# Fitting an antibody to the helices and loops of a DUF2789 protein

A surface that mixes hydrophobic side chains, charges and exposed backbone poses a chemical problem: a binder must cover the nonpolar groups without leaving buried polar ones short of hydrogen bonds. An antibody Fv faced such a site on a DUF2789 domain-containing protein from Pseudomonadaceae. All structures and outcomes here were computed predictions, untested by experiment.

Target sequence: MEMPIHKLSTLFDQLGLKSDPASIDAFIGSHMLPDGIKVSEAPFWSPSQAALLKEELLDDADWAPIVDELNERLHPRH

Starting antibody: VH: EVQLQQSGPELVRPGASMKISCKASGYTFTDYLMNWVKQSHGKNLEWIGLINPSNGKTSYNQKFKGKATLTVDKSSSTAYMELLSLTSEDSAVYYCARVDNRSPQDMRIDYWGQGTTLTVSS VL: QAVVTQESALTTSPGETVTLTCRSSTGAITTANVVNWVQEKPDHLFTGLIGGTSDRLPGVPARFSGSLIGDKAALTITGAQTEDEAIYFCALLINIQWVFGGGTKLTVL

This is the structural model for those sequences.
Amino acid sequence: MEMPIHKLSTLFDQLGLKSDPASIDAFIGSHMLPDGIKVSEAPFWSPSQAALLKEELLDDADWAPIVDELNERLHPRH
Amino acid sequence: EVQLQQSGPELVRPGASMKISCKASGYTFTDYLMNWVKQSHGKNLEWIGLINPSNGKTSYNQKFKGKATLTVDKSSSTAYMELLSLTSEDSAVYYCARVDNRSPQDMRIDYWGQGTTLTVSS
Amino acid sequence: QAVVTQESALTTSPGETVTLTCRSSTGAITTANVVNWVQEKPDHLFTGLIGGTSDRLPGVPARFSGSLIGDKAALTITGAQTEDEAIYFCALLINIQWVFGGGTKLTVL
Repeated sequence: MEMPIHKLSTLFDQLGLKSDPASIDAFIGSHMLPDGIKVSEAPFWSPSQAALLKEELLDDADWAPIVDELNERLHPRH
Repeated sequence: EVQLQQSGPELVRPGASMKISCKASGYTFTDYLMNWVKQSHGKNLEWIGLINPSNGKTSYNQKFKGKATLTVDKSSSTAYMELLSLTSEDSAVYYCARVDNRSPQDMRIDYWGQGTTLTVSS
Repeated sequence: QAVVTQESALTTSPGETVTLTCRSSTGAITTANVVNWVQEKPDHLFTGLIGGTSDRLPGVPARFSGSLIGDKAALTITGAQTEDEAIYFCALLINIQWVFGGGTKLTVL
């Protein structure tokens, strides 16, 4: 098995989501979060997706920056 | 068979609060999201908010922040909406509606409750 | 704030093809949007029809189809039947907010 590359598309793969660039952009465009709601706490995750984000990926030094990138992308600029 | 059974019609006085229930059956309650929707004048639909029963997380329409509070009781598979400080503008039919979010990239509103008529009298 | 616009009323006849449209004030509706269609029959009977822009929900008759036409979402009923007389709403997901159109009352005469 190839060593995983840690980027936004491979994060979407881990979450069981379509990970091509257009699908990622579509997700972000429809799922913008209000200030104060972290991506790991978003209302639209299944229980298994929420658990993966909070309990495994955010505790992983290689994945945490990628989850942080998604979180930034899901918030409006101030 | 999926069913969303809402509490019955209510007649309340201005300034009161009231809580509408939405009891889910025929599916695993915590695997789906729940929308709440207001229908005014027999046609206009306004989204009130969304709750994830698995963790209690919510998203609200800004217009309804401070007016509506969404909660769930997982043990009874029931979603609740509390409406505060009622006025005649709150008179409407209110619905719960299930959202299939197993693919968050393709969220679908599939099953609706029968509606709860709220009348706020003077 | 986003506004979703639909025809207020349309009339058709049994066996005819009719298309209802849905426009967003935020711009063109594309495959990047989450689009749903919902049917309201008398006595507040709501039923999901279409999700994913074009996918029929379980139990929905094949005469209902969803598509994108230009900048709009569309619901087409091919071979309309008298029981299709209803109000049809489109719903878009915009910034995790569901925005409903004003609804189209379809009359089948």

The prefixes H: and L: mark the antibody's heavy and light chains, and residues without a prefix belong to the target. Numbering runs sequentially along each chain and follows no antibody scheme.

## The CDR-H3 loop

The first design changed H: glutamine 105 to lysine. The glutamine lay against Leu17, Lys18 and Phe27 and hydrogen-bonded to the Lys18 backbone. Predicted affinity decreased. No reliable binding pose emerged, perhaps because a charged amine was a poor substitute for the neutral amide.

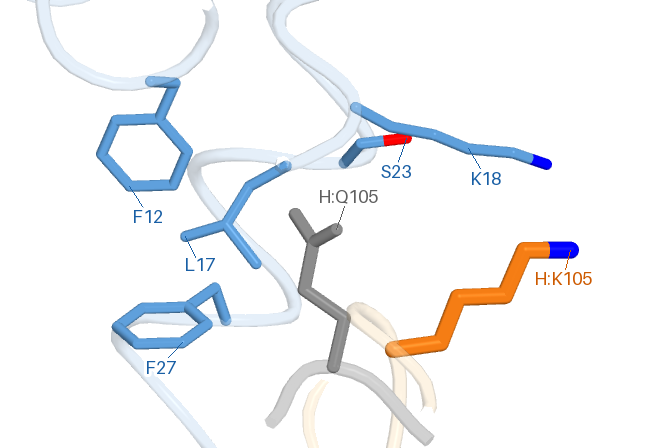
H: glutamine 105 (gray) to lysine (orange), with target residues including Leu17, Lys18 and Phe27 in blue. Throughout, dashed lines are the polar contacts of just the one model drawn; the discussion ignores those that don't recur across predictions.

The next edit, H: glutamine 105 to phenylalanine, replaced the same contact residue with an aromatic ring. The calculation disfavored it and could not place the antibody with confidence. Both replacements lacked the amide, suggesting that its bond to the target backbone mattered.

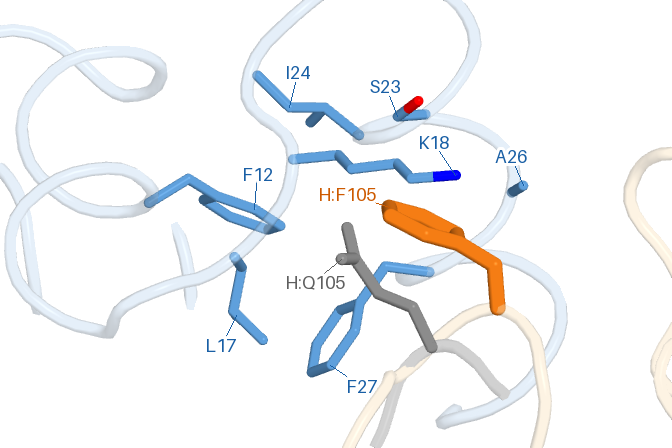
H: glutamine 105 to phenylalanine, near Leu17, Lys18 and Phe27.

Changing H: asparagine 101 to serine shortened a side chain that hydrogen-bonded to the Phe44 backbone. Predicted affinity stayed about level, and the starting design was retained. Serine only grazed Phe44, so the original bond probably contributed little net stability.

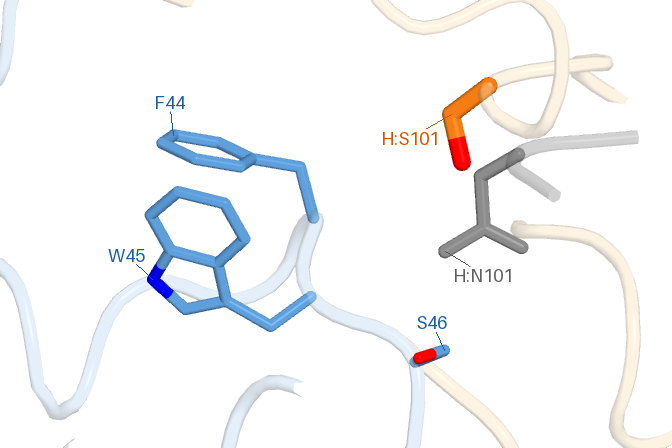
H: asparagine 101 to serine, beside Phe44, Trp45 and Ser46.

## CDR-H2 and the light-chain loops

One design paired H: lysine 57 to leucine, in CDR-H2, with L: alanine 32 to tyrosine, in CDR-L1. The lysine formed a salt bridge with Glu41 and touched Pro43, while the alanine met Ala26. Predicted affinity increased, making this the best design so far.

H:Leu57 rested against Glu41 and Pro43, and L:Tyr32 stretched along a target helix over Ala22, Ser23 and Ala26. H:Leu50 also reached Pro43, while H:Ser54 drew away from Pro47. Broader packing may have outweighed the salt bridge, since exposed charge pairs compete with water, but the two edits were not tested separately.

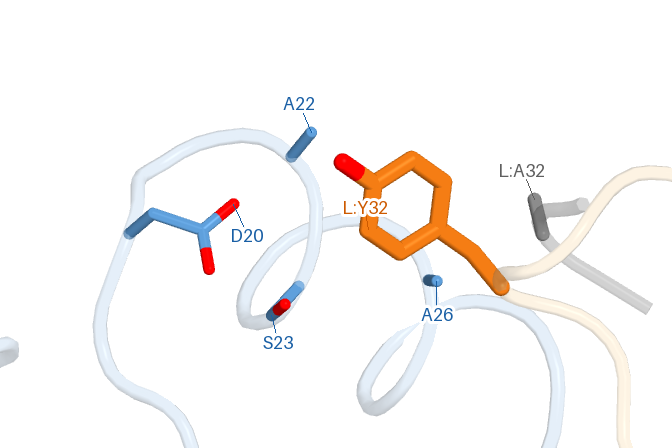
L: alanine 32 to tyrosine, with Asp20, Ala22, Ser23 and Ala26.

On that background came L: isoleucine 96 to leucine, in CDR-L3. Isoleucine contacted His31 and Phe44, and its backbone hydrogen-bonded to that of Ser30. The result was a predicted gain, and the edit was carried forward. Leucine kept those contacts, L:Leu93 gained packing against Ser30, and the backbone bond of L:Asn95 moved from Ser30 to Gly29. Shifting the side chain's branch one carbon outward may have let the loop settle more comfortably.

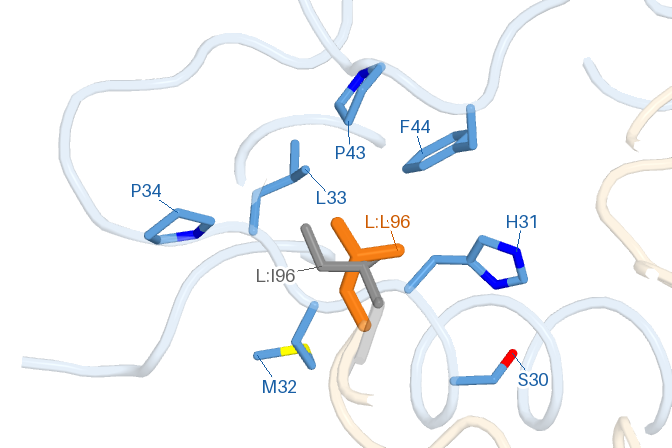
L: isoleucine 96 to leucine, among Ser30, His31 and Phe44.

Changing L: tyrosine 32 to lysine exchanged the ring covering Ala22, Ser23 and Ala26 for a flexible, charged chain. Predicted affinity decreased sharply. Lysine reached only Ala26, suggesting that these small helical residues were better matched by a broad, flat partner.

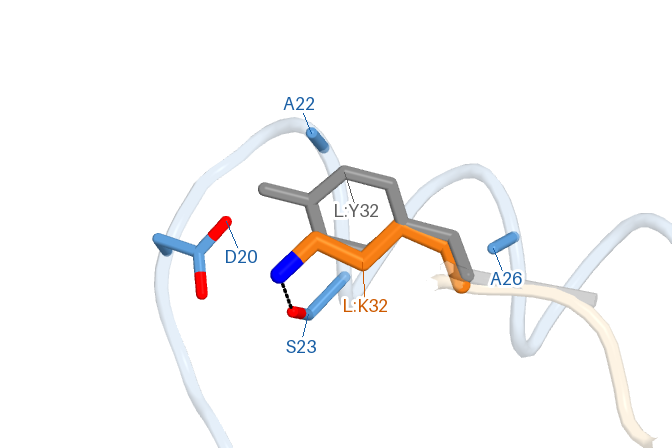
L: tyrosine 32 to lysine, alongside Asp20, Ala22, Ser23 and Ala26.

The edit L: leucine 96 to threonine put a small polar group where leucine met His31 and Phe44. It brought a predicted loss. Threonine kept the existing contacts and added hydrogen bonds to the His31 and Met32 backbone. L:Asn95 also regained its Ser30 bond, though H:Gln105 lost Phe27. The added bonds probably did not repay the cost of stripping water from a hydroxyl and burying less hydrocarbon.

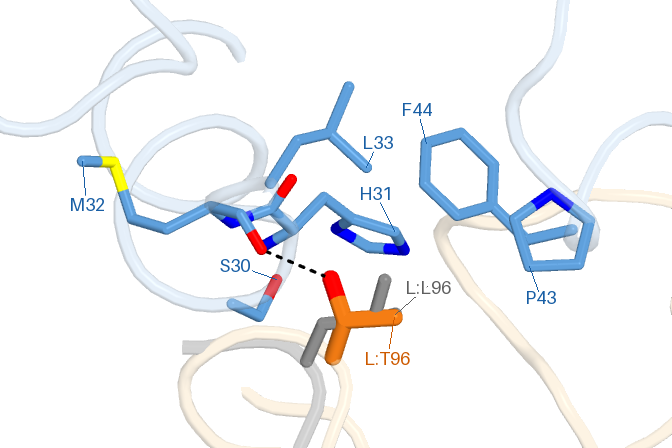
L: leucine 96 to threonine, near Ser30, His31, Met32 and Phe44.

## Around Gly29, His31 and Pro43

Three edits came together: H: leucine 57 to glycine, H: asparagine 101 to tyrosine and L: asparagine 95 to valine. H:Leu57 had covered Glu41 and Pro43, H:Asn101 had bonded to the Phe44 backbone, and L:Asn95 had touched Met32 while bonding backbone to backbone with Gly29. The calculation strongly disfavored the combination. Without a trustworthy pose, the loss could not be traced to any one edit.

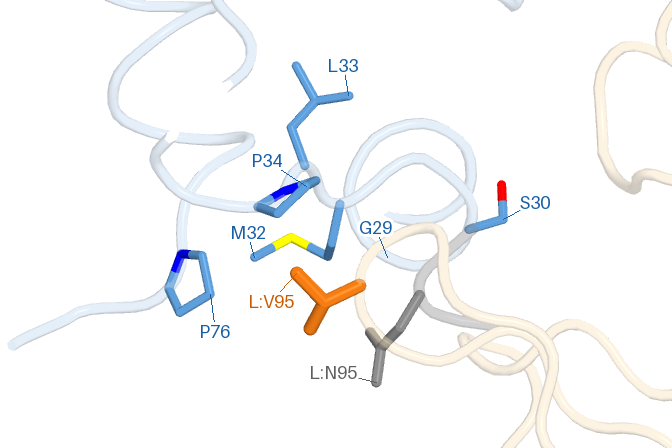
L: asparagine 95 to valine, with Gly29, Ser30 and Met32.

Another design combined H: leucine 33 to methionine, H: methionine 107 to glutamate and L: asparagine 95 to glycine. H:Leu33, in CDR-H1, only brushed Pro43 and Phe44; H:Met107, in CDR-H3, leaned on Phe44; and L:Asn95 met Gly29 and Met32. Predicted affinity increased, and all three edits entered the best design so far.

H:Met33 now packed against Pro43, H:Glu107 hydrogen-bonded to His31, and L:Gly95 kept the Gly29 bond while giving up Met32. H:Pro104 shifted onto Phe27 and away from Trp45 and Gln49. Methionine's reach, a polar partner for histidine and glycine's backbone freedom were all plausible contributors.

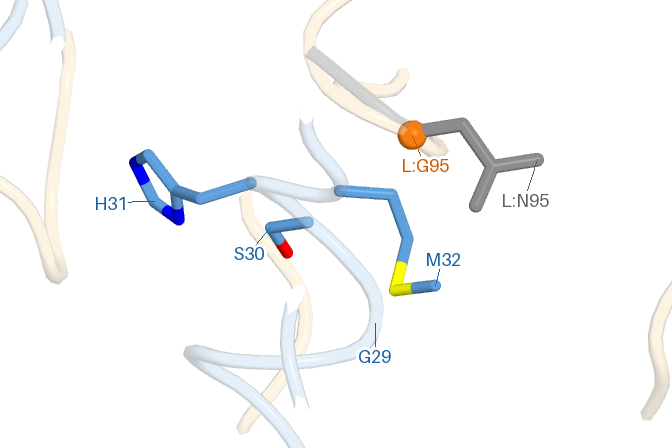
L: asparagine 95 to glycine, beside Gly29, Ser30, His31 and Met32.

## CDR-L1 and the heavy-chain contacts

Next, H: methionine 33 to leucine accompanied H: asparagine 52 to tryptophan and L: tyrosine 32 to asparagine. Both heavy-chain residues touched Pro43, with H:Asn52 of CDR-H2 also bonding to the Pro43 and Trp45 backbone, while the tyrosine covered Ala22 and Ser23. A large predicted loss followed, and the binding geometry was uncertain. Tryptophan may have crowded a spot suited to a small amide, although losing the tyrosine could also have mattered.

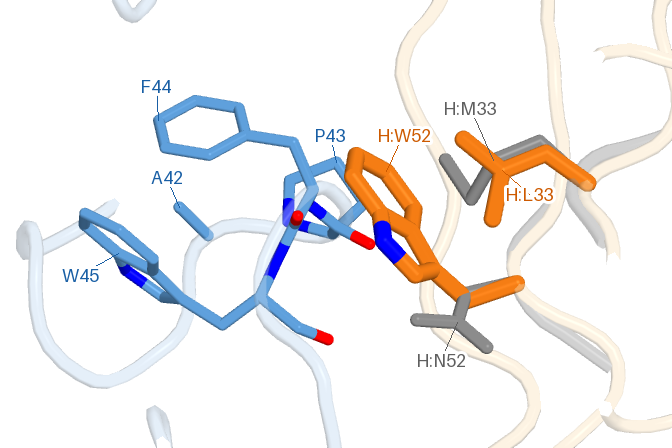
H: asparagine 52 to tryptophan and H: methionine 33 to leucine, overlaid on the earlier design's pose near Pro43, Phe44 and Trp45.

The following design joined H: proline 104 to valine with L: tyrosine 32 to lysine. The CDR-H3 proline contacted Leu17 and Phe27 and bonded through its backbone to His31; the tyrosine lay over Ala22 and Ser23. Predicted affinity decreased.

Valine kept proline's contacts and added Phe44, though H:Asn52 lost its packing against Pro43. Lysine touched Ala22, hydrogen-bonded to Ser23 and formed a salt bridge with Asp20. These richer contacts did not explain the loss, but replacing two rings may have made the interface costlier to order.

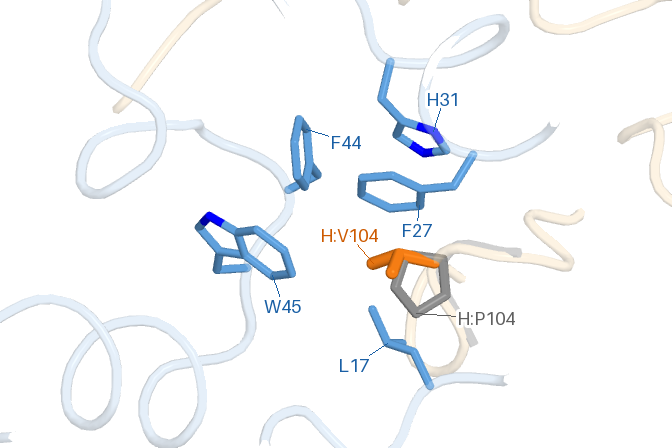
H: proline 104 to valine, among Leu17, Phe27, His31 and Phe44.

Two hydroxyls were removed by H: serine 54 to alanine and L: tyrosine 32 to phenylalanine. The serine skimmed Pro47, and the tyrosine contacted Ala22 and Ser23. This pair was disfavored by the calculation. Alanine made no consistent contact, while phenylalanine covered Ala22, Ser23 and Ala26. With ring packing preserved, at least one hydroxyl seemed useful, but which one remained unresolved.

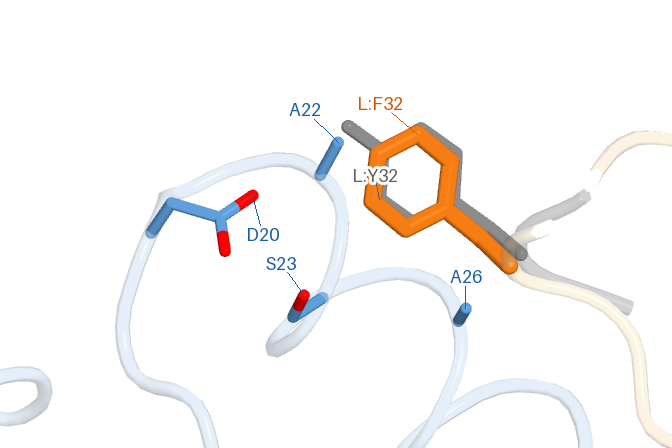
L: tyrosine 32 to phenylalanine, with Asp20, Ala22, Ser23 and Ala26.

A further design carried H: asparagine 52 to serine, L: tyrosine 32 to leucine and L: leucine 93 to glutamine. The asparagine bonded to the Pro43 and Trp45 backbone, and the tyrosine covered Ala22 and Ser23. L:Leu93, in CDR-L3, lay against Ser30 and His31, its backbone bonding to Ser30. Predicted affinity fell steeply. No dependable pose was found, possibly because several separate contact patches were disturbed at once.

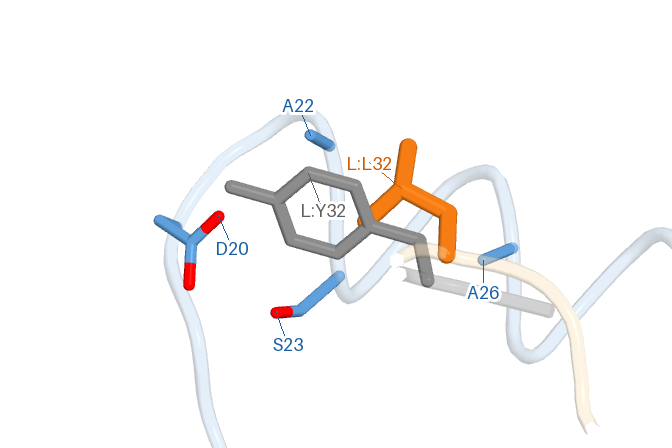
L: tyrosine 32 to leucine, superimposed on the earlier design's pose beside Ala22, Ser23 and Ala26.

## The CDR-L3 turn

The single edit L: glycine 95 to phenylalanine added a large side chain to a residue whose contact was a backbone bond with Gly29. It was strongly disfavored by the calculation. The bond survived and the ring reached Met32, so lost contacts were not the explanation. The turn may have preferred a backbone shape that glycine adopts more easily.

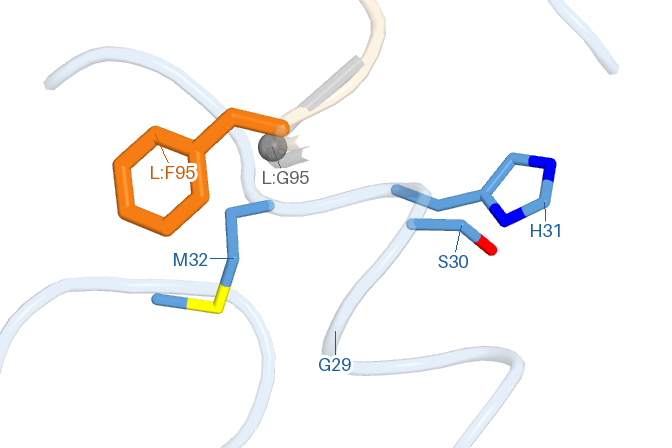
L: glycine 95 to phenylalanine, near Gly29, Ser30 and Met32.

Changing L: glycine 95 to asparagine and L: leucine 96 to glycine moved the glycine one place along. The old residues bonded to the Gly29 and Ser30 backbone, respectively, and leucine also covered His31 and Phe44. The outcome was a predicted loss. Both bonds persisted, asparagine touched Met32, and H:Met33 slid from Pro43 to Phe44. Leucine's packing had vanished, a likely cost, though the asparagine may have shared responsibility.

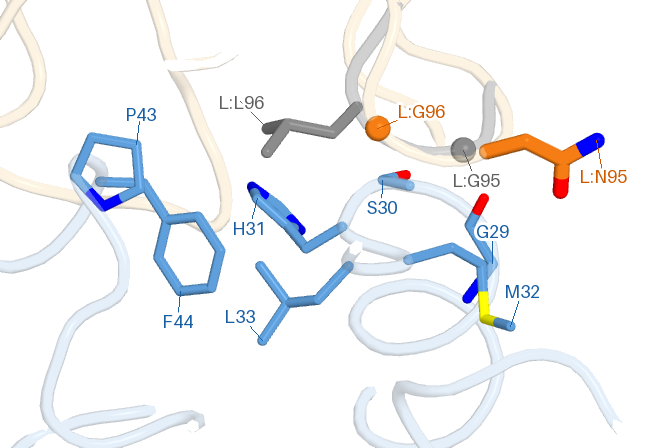
L: glycine 95 to asparagine and L: leucine 96 to glycine, with Gly29, Ser30, His31, Met32 and Phe44.

## CDR-H2 and the Pro43 loop

One design combined H: asparagine 52 to glutamate with H: leucine 57 to tyrosine. The asparagine bonded to the Pro43 and Trp45 backbone, and the leucine rested on Glu41 and Pro43. Predicted affinity decreased greatly, with no convincing arrangement of the complex. A charged glutamate cannot donate hydrogen bonds as an amide does and might have been repelled by Glu41; tyrosine's bulk was another possible cause.

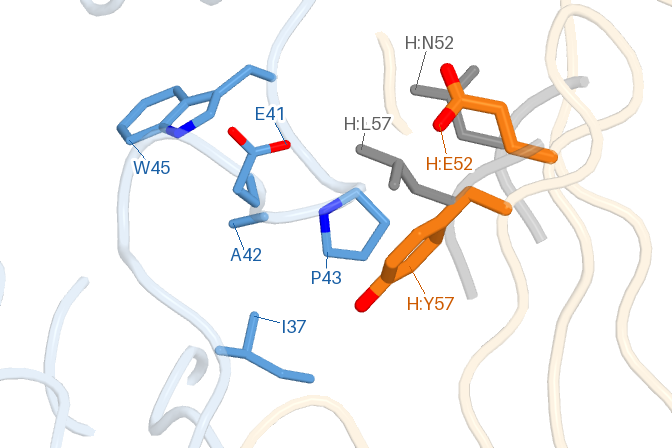
H: asparagine 52 to glutamate and H: leucine 57 to tyrosine, around Glu41, Pro43 and Trp45.

Then came H: serine 54 to isoleucine, H: threonine 58 to lysine and L: leucine 96 to arginine. The serine lightly touched Pro47, the threonine skimmed Ile37 and Pro43, and the leucine sat against His31 and Phe44. The predicted loss was large.

Isoleucine packed against Pro47, lysine remained peripheral, and arginine added Met32 to leucine's contacts. H:Pro104 gained Trp45 and H:Met33 moved from Pro43 to Phe44, while H:Leu50 lost Pro43 and H:Glu107 lost its His31 bond. Arginine's charge may have unsettled the region around His31, although its effect was not isolated.

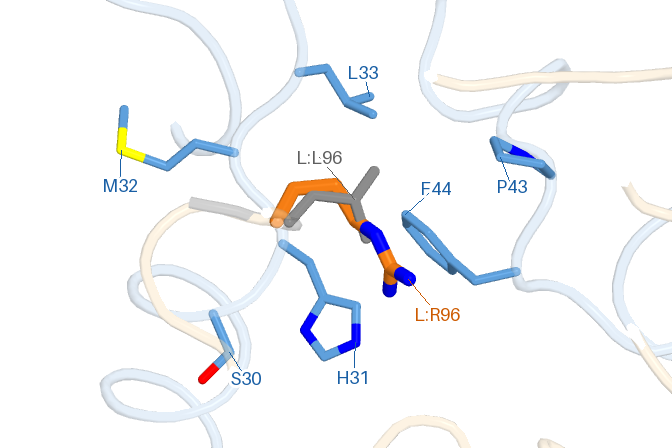
L: leucine 96 to arginine, beside His31, Met32 and Phe44.

The edit H: leucine 57 to proline placed a compact ring where leucine touched Glu41 and Pro43. Predicted affinity was essentially unchanged, so leucine stayed. Proline kept only Pro43, while H:Met33 gained Phe44, H:Pro104 gained Trp45, and H:Asn101 bonded to the Trp45 backbone. Either the Glu41 contact mattered little or these adjustments compensated for it.

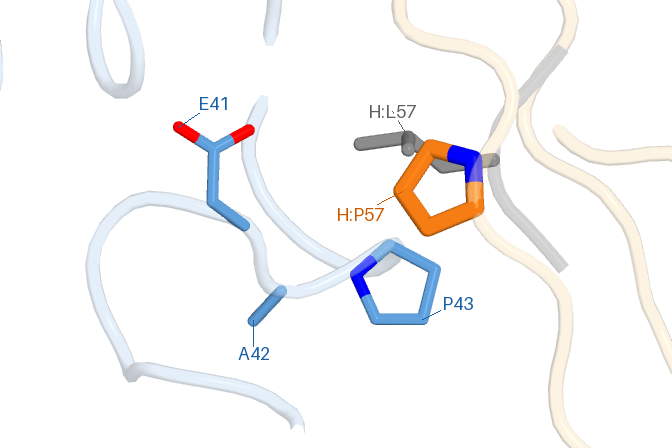
H: leucine 57 to proline, with Glu41, Ala42 and Pro43.

## The whole interface

The best design overall carried H:Met33, H:Leu57, H:Glu107, L:Tyr32, L:Gly95 and L:Leu96 in place of the starting residues. Its interface was modelled with confidence, and its predicted gain over the start was large.

Final antibody: VH: EVQLQQSGPELVRPGASMKISCKASGYTFTDYMMNWVKQSHGKNLEWIGLINPSNGLTSYNQKFKGKATLTVDKSSSTAYMELLSLTSEDSAVYYCARVDNRSPQDERIDYWGQGTTLTVSS VL: QAVVTQESALTTSPGETVTLTCRSSTGAITTYNVVNWVQEKPDHLFTGLIGGTSDRLPGVPARFSGSLIGDKAALTITGAQTEDEAIYFCALLIGLQWVFGGGTKLTVL

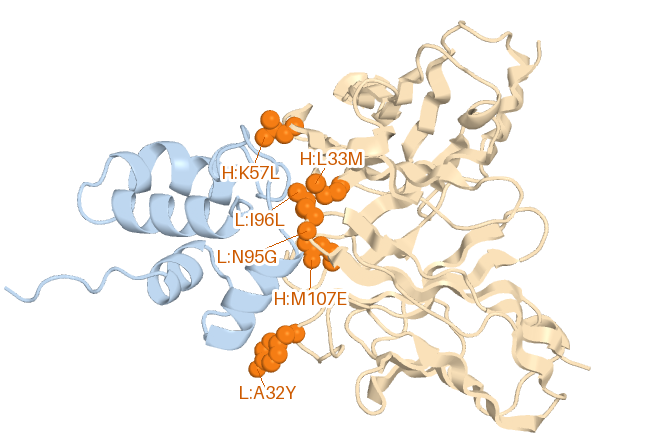
The final complex, with the target pale blue, the antibody pale orange and side chains that differ from the start as orange spheres.

On the light chain, the predictions favored tyrosine at L:32 over Ala22 and Ser23, and nonpolar leucine at L:96 against His31 and Phe44. Glycine was preferred at L:95, in a turn that bonded to the Gly29 and Ser30 backbone, with L:Leu93 packed alongside.

On the heavy chain, they favored keeping the neutral amides of H:Gln105 and, less certainly, H:Asn52 against the target backbone. The preferred design also surrounded Pro43 with nonpolar H:Met33, H:Leu50 and H:Leu57, set H:Pro104 against Leu17 and Phe27, and offered H:Glu107 to His31, although their individual contributions were unresolved. Serine at H:101 and proline at H:57 were tolerated.

The calculations argued against lysine or phenylalanine at H:105, lysine at L:32, a bulky ring at L:95, and polar or very small replacements at L:96. They favored side chains whose shape and polarity matched their surroundings, and an extra hydrogen bond or salt bridge was no assurance of a predicted gain.